# Editing an antibody Fv against HspQ

The target is the heat shock protein HspQ from Alphaproteobacteria.

Target sequence: MQFSETKFYIGQIINHKRFNYRGVIIDVDLSYSGTEEWYLKMAKSKPSKEQPWYYVIVNNSEIETYVAESNINIDRTGLPINHPQIYTYFDDLTSEGYILKNNNLT

Starting Fv, with VH and VL each numbered sequentially: VH: EVQLVESGGGLVQPGGSLRLSCAASGFTYNIYFMHWVRQAPGKGLEWLGEIIFIDGDTDYADSVKGRFTISADTSKNTAYLQMNSLRAEDTAVYYCARNVIYRFRILIKYWGQGTLVTVSS VL: DIQMTQSPSSLSASVGDRVTITCRASQDIYNYLAWYQQKPGKAPKLLIYSTSKLQSGVPSRFSGSGSGTDFTLTISSLQPEDFATYYCQQDYYFRPTFGQGTKVEIK

All structures and effects on binding here are computed predictions, untested by experiment.

## Design 1: VH Y29->F

VH Y29, in CDR-H1, only grazes the target loop at N59, N60 and S61. Taken on its own, Y29->F is predicted to favor binding. The phenylalanine makes no lasting contact with the target, so the contacts do not explain the gain. The edit enters the parent sequence, the best design so far.

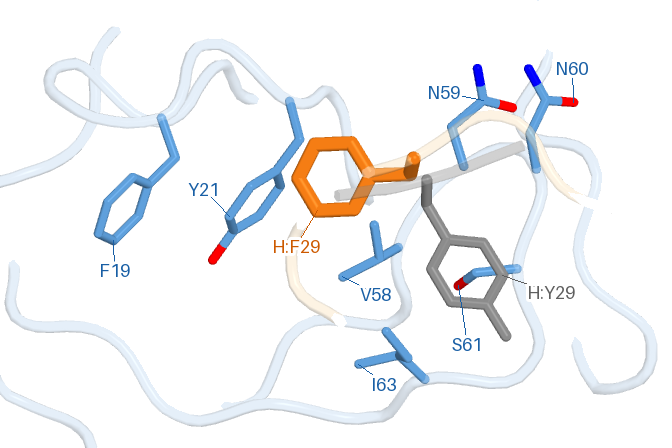
VH Y29->F near target Y21, N60, S61 and I63, with the old side chain gray, the new one orange and target residues blue. Dashes in these pictures mark polar contacts in a single prediction; the discussion ignores those that don't recur across predictions.

## Design 2: VH I31->L

VH I31, also in CDR-H1, rests against target Y21 and I63. Against the parent sequence, the I31->L variant wins on predicted affinity. Leucine keeps these contacts and reaches target T65, while VH D57 gains a salt bridge to target K41 and VH I106 meets target W38. Branching farther from the backbone may fit this largely nonpolar patch better. The edit is kept.

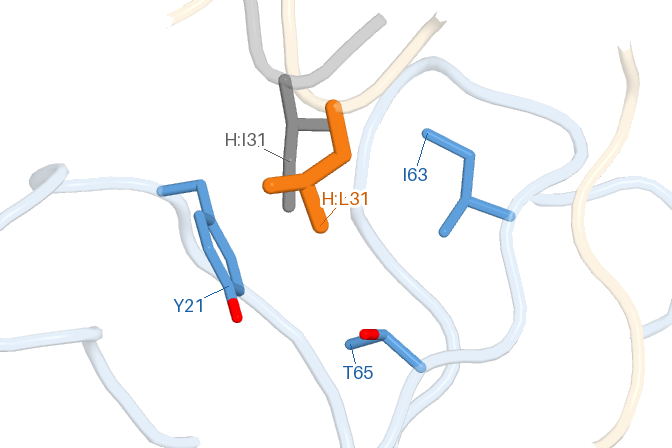
VH I31->L beside target Y21, I63 and T65.

## Design 3: VH F33->D

VH F33, in CDR-H1, lies against K41 and M42 of a target helix. For F33->D, modeled binding is lower. Aspartate holds neither residue despite the nearby positive charge, and VH I101 shifts from target W38 to M42. The methionine and the lysine's hydrocarbon stem probably need a nonpolar cover. F33 stays.

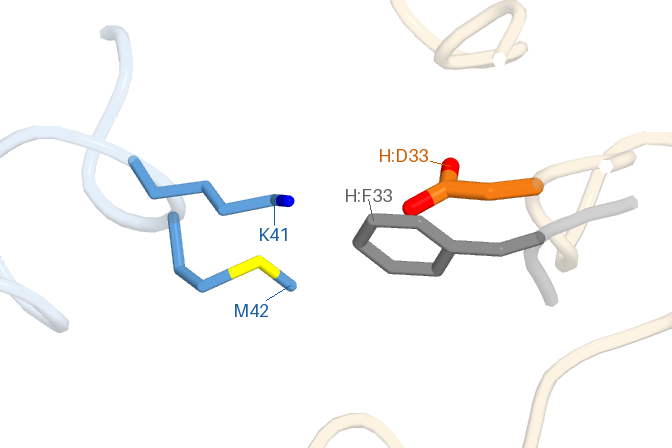
VH F33->D beside target K41 and M42.

## Design 4: VH D57->P + VH R103->E

VH D57, in CDR-H2, forms salt bridges with target K41 and K44. VH R103, in CDR-H3, pairs with target D27 and E64 and leans on Y55. Relative to the parent sequence, D57->P + R103->E is expected to bind far worse. The complex cannot be placed reliably, so the new contacts are unknown. Proline could distort its loop and glutamate could repel the target's acids, but their effects cannot be separated. Both are dropped.

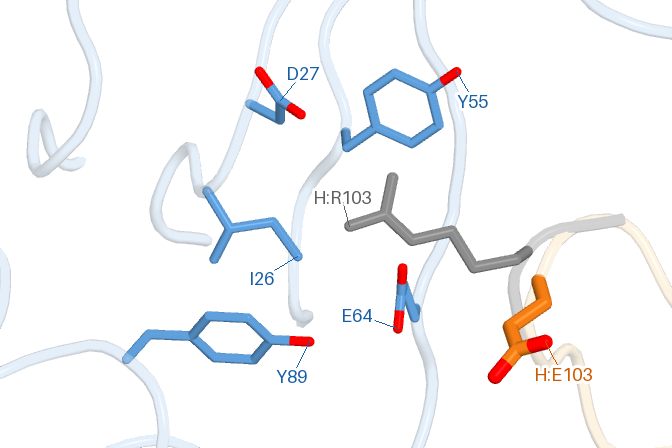
VH R103->E with target D27, Y55 and E64.

## Design 5: VH T58->S + VH I106->E

VH T58, in CDR-H2, brushes target K41, and VH I106, in CDR-H3, sits against target W38. This variant seems, by prediction, to bind less strongly than the parent sequence. Serine has no persistent contact, glutamate only skims K41, and VH I101 also leaves W38. Exchanging nonpolar cover on the tryptophan for a charge is a plausible cause, though neither edit is isolated. Neither is kept.

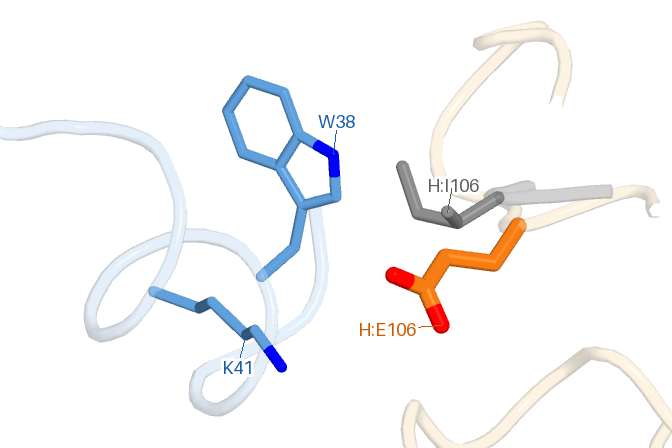
VH I106->E near target W38 and K41.

## Design 6: VH Y110->F + VL F94->K

VH Y110, in CDR-H3, lies against target E62 and hydrogen-bonds to it. VL F94, in CDR-L3, covers target E37, W38, K41 and M42. Introduced into the parent sequence, the pair produces no net change in computed binding.

VH F110 scarcely reaches E62, VH K109 loses its salt bridge there, and VL K94 has only a backbone hydrogen bond with target K41. Neighbors may compensate, as VH Y32 hydrogen-bonds to E62 and VH I106 settles on K41 and M42. The parent sequence is unchanged.

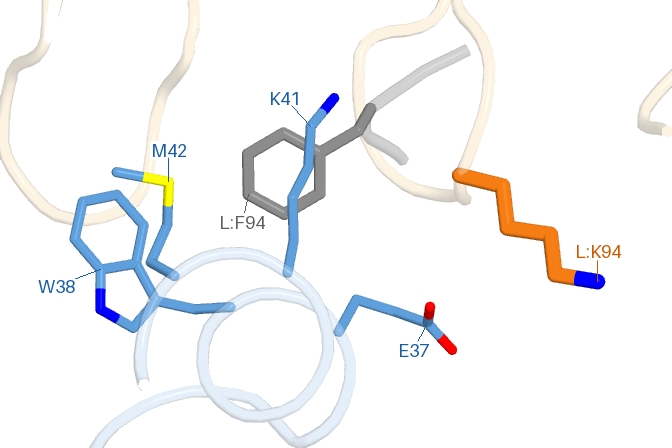
VL F94->K beside target E37, W38, K41 and M42.

## Design 7: VH R103->L + VH F104->S + VL Y93->I

VH R103 pairs with target D27 and E64, while VH F104, next to it in CDR-H3, nestles among target G34, W38, Y55 and Y66. VL Y93, in CDR-L3, touches target E37. Together, these edits appear to strongly disfavor binding in the model.

VH L103 loses the salt bridges but stays against Y55 and E64, and VL I93 still meets E37. VH S104 retains only W38. Emptying that aromatic pocket is a likely cost, although the other edits may contribute. All are discarded.

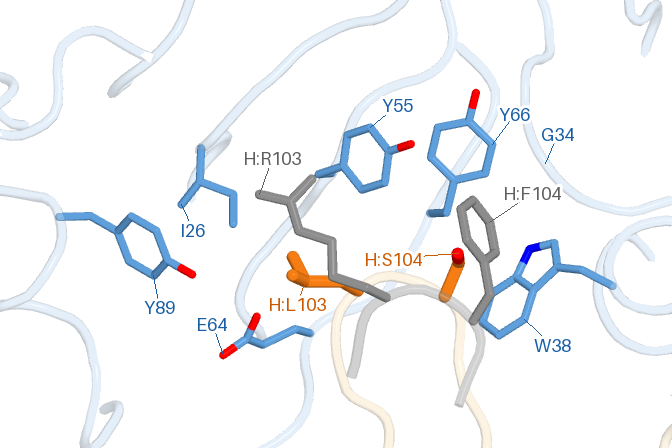
VH R103->L + VH F104->S among target G34, W38, Y55, E64 and Y66.

## Design 8: VH Y102->L + VH R103->G + VL F94->L

In CDR-H3, VH Y102 rests on target E64 and VH R103 bridges to target D27 and E64. VL F94 spans the target helix from E37 to M42. Against the parent sequence, this variant comes out ahead on predicted affinity.

VH L102 only brushes the target, VH G103 forms a backbone-to-backbone hydrogen bond with E64, and VL L94 packs against K41 alone. CDR-H1 also shifts: VH F29 settles on target Y21, V58 and I63, while VH L31 leaves I63 and T65. Smaller side chains may let the loops seat differently. No single edit can be credited, but the arginine's salt bridges are dispensable in this combination. All three carry forward.

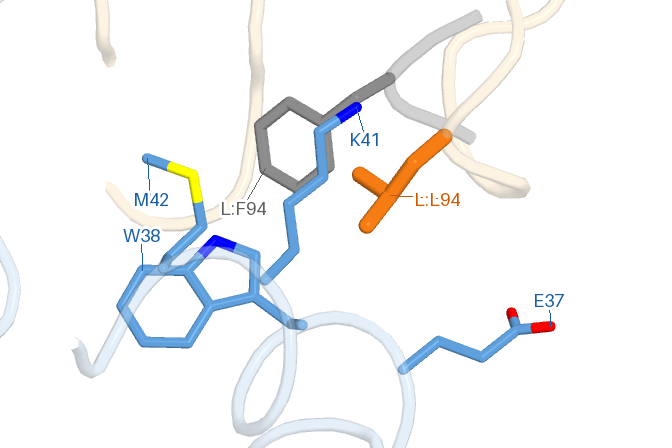
VL F94->L beside target E37, W38, K41 and M42.

## Design 9: VH Y110->R

VH Y110 packs against and hydrogen-bonds to target E62. For Y110->R, predicted binding is much lower. Both the new arginine and VH R98 form salt bridges with E62, so the contacts alone do not explain the loss. Since phenylalanine was tolerated in design 6, the ring may help support the loop, or extra positive charge may crowd VH R98 and K109. Y110 stays.

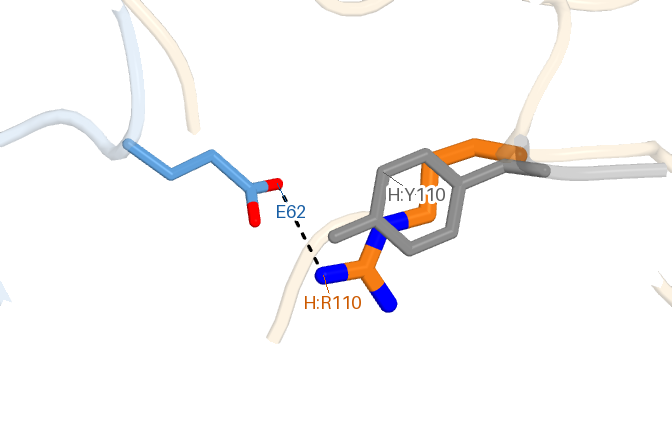
VH Y110->R beside target E62.

## Design 10: VL Y93->S

VL Y93 now makes only glancing contact with target E37. Relative to the parent sequence, Y93->S probably binds better, according to the model. Serine touches E37 just as lightly, but neighboring VL L94 gains a backbone hydrogen bond to it. Removing an underused ring may let CDR-L3 settle against the helix. The edit is kept.

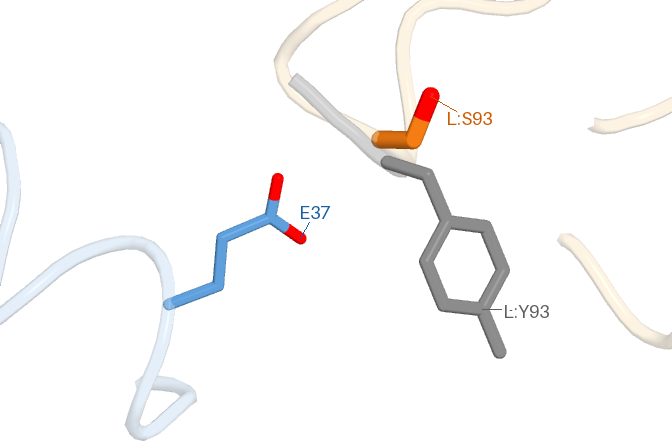
VL Y93->S near target E37.

## Design 11: VH F29->W + VH F33->L + VH F104->Y

VH F29 here touches target V58, VH F33 covers target K41 and M42, and VH F104 occupies the pocket of target G34, W38, Y55 and Y66. The predictions suggest that this variant binds far less strongly than the parent sequence.

VH W29 moves to target Y21 and I63, and VH L33 keeps only M42. VH Y104 retains the pocket, adding target S33 and a backbone hydrogen bond with W38. Uncovering K41 would echo design 3, but the contacts do not clearly account for so large a drop. None is retained.

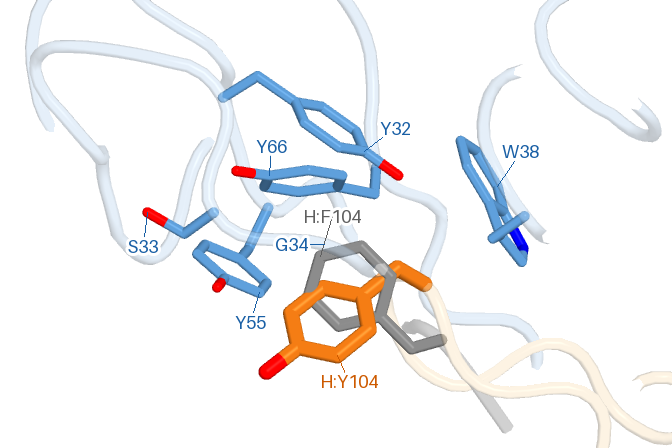
VH F104->Y among target S33, G34, W38, Y55 and Y66.

## Design 12: VH I52->D + VH F104->L

VH I52, in CDR-H2, leans on target K41, and VH F104 fills the pocket beside target W38. Introduced into the parent sequence, the pair produces a predicted gain in binding.

VH D52 joins VH D55 and D57 in pairing with target K44. VH L104 gives up Y55 but keeps G34, W38 and Y66, adding a backbone hydrogen bond with W38, while VL Y92 reaches target T35. Better charge matching, a compact nonpolar fit, or both could be responsible. Both edits carry forward.

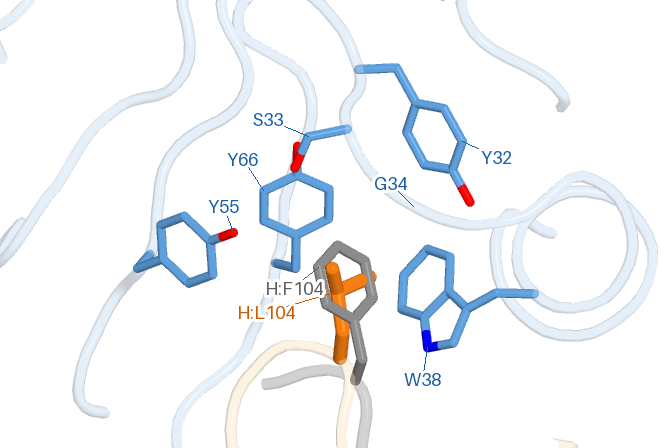
VH F104->L among target G34, W38, Y55 and Y66.

## Design 13: VH D59->E + VH R98->K

VH D59, in CDR-H2, forms a salt bridge with target K41. VH R98, at the base of CDR-H3, has no stable target contact. Taken together, the edits appear neutral for modeled binding. Glutamate only grazes K41, and lysine stays clear of the target. The lost bridge may matter little because VH E50 can also pair with K41. Neither edit is adopted.

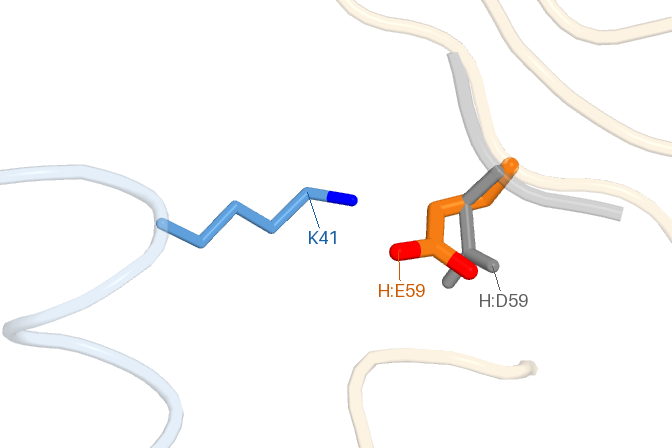
VH D59->E near target K41.

## Design 14: VH F29->S

VH F29 lies across target Y21, V58 and I63. Against the parent sequence, the F29->S variant ties on predicted affinity. Serine just brushes I63, and VH D57 loses its bridge to target K44. The ring's packing apparently contributes little, consistent with design 1 improving without it. F29 stays.

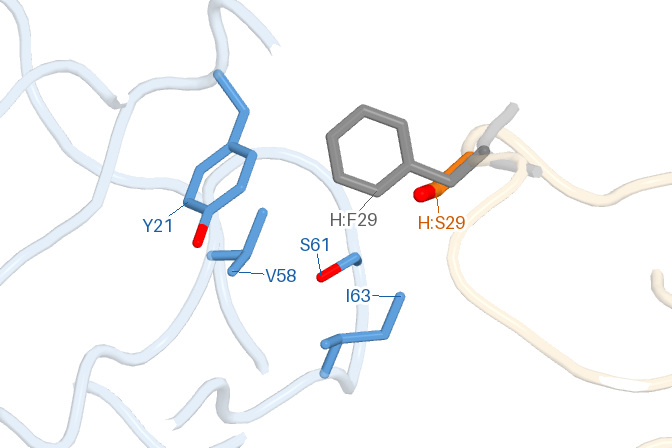
VH F29->S near target Y21, V58 and I63.

## Design 15: VH L104->Q + VL L94->Q

VH L104 sits against target G34, W38 and Y66, and VL L94 against target E37, W38 and K41. For this pair, computed binding is much lower.

VH Q104 hydrogen-bonds to target S33 and Y55 and still touches Y66. VL Q94 meets E37 and makes a backbone hydrogen bond with K41. Both leave W38, and the polar contacts probably fail to repay the lost nonpolar packing. Both edits are dropped, though neither is tested alone.

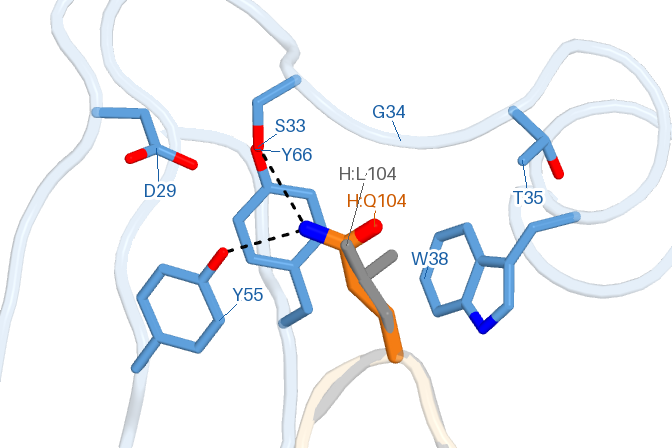
VH L104->Q among target S33, G34, W38, Y55 and Y66.

## What the predictions favor

Design 12 is the best overall, with a confidently modeled interface and far better predicted binding than the start. It carries VH Y29->F + I31->L + I52->D + Y102->L + R103->G + F104->L and VL Y93->S + F94->L.

Final sequence: VH: EVQLVESGGGLVQPGGSLRLSCAASGFTFNLYFMHWVRQAPGKGLEWLGEIDFIDGDTDYADSVKGRFTISADTSKNTAYLQMNSLRAEDTAVYYCARNVILGLRILIKYWGQGTLVTVSS VL: DIQMTQSPSSLSASVGDRVTITCRASQDIYNYLAWYQQKPGKAPKLLIYSTSKLQSGVPSRFSGSGSGTDFTLTISSLQPEDFATYYCQQDYSLRPTFGQGTKVEIK

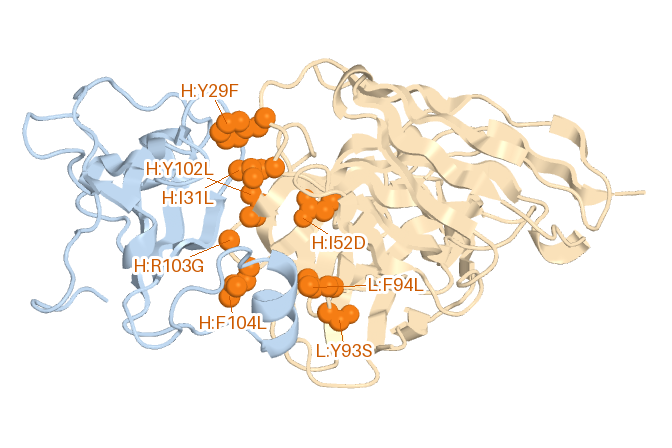
The final complex, with the target pale blue, the binder pale orange and side chains that differ from the start as orange spheres.

The predictions favor nonpolar cover for the target's W38, K41 and M42: leucine or phenylalanine at VH 104, phenylalanine at VH 33 and isoleucine at VH 106. Leucine at VL 94 adds to this, though lysine is tolerated there in one combination. VH L31 suits the patch around target F19 and Y21, while VH 29 is more forgiving.

Acidic residues at VH 50, 52, 55, 57 and 59 complement target K41 and K44, although not every bridge is needed. VH I101 and G103 hold target E64 through the backbone, an aromatic ring at VH 110 suits the site by target E62, and a small serine suffices at VL 93.

The models argue against aspartate at VH 33 and arginine at VH 110 and, on evidence from combined edits only, against polar side chains at VH 104 or an acid at VH 103 or 106. Here, a new salt bridge or hydrogen bond is a poor reason to give up nonpolar packing.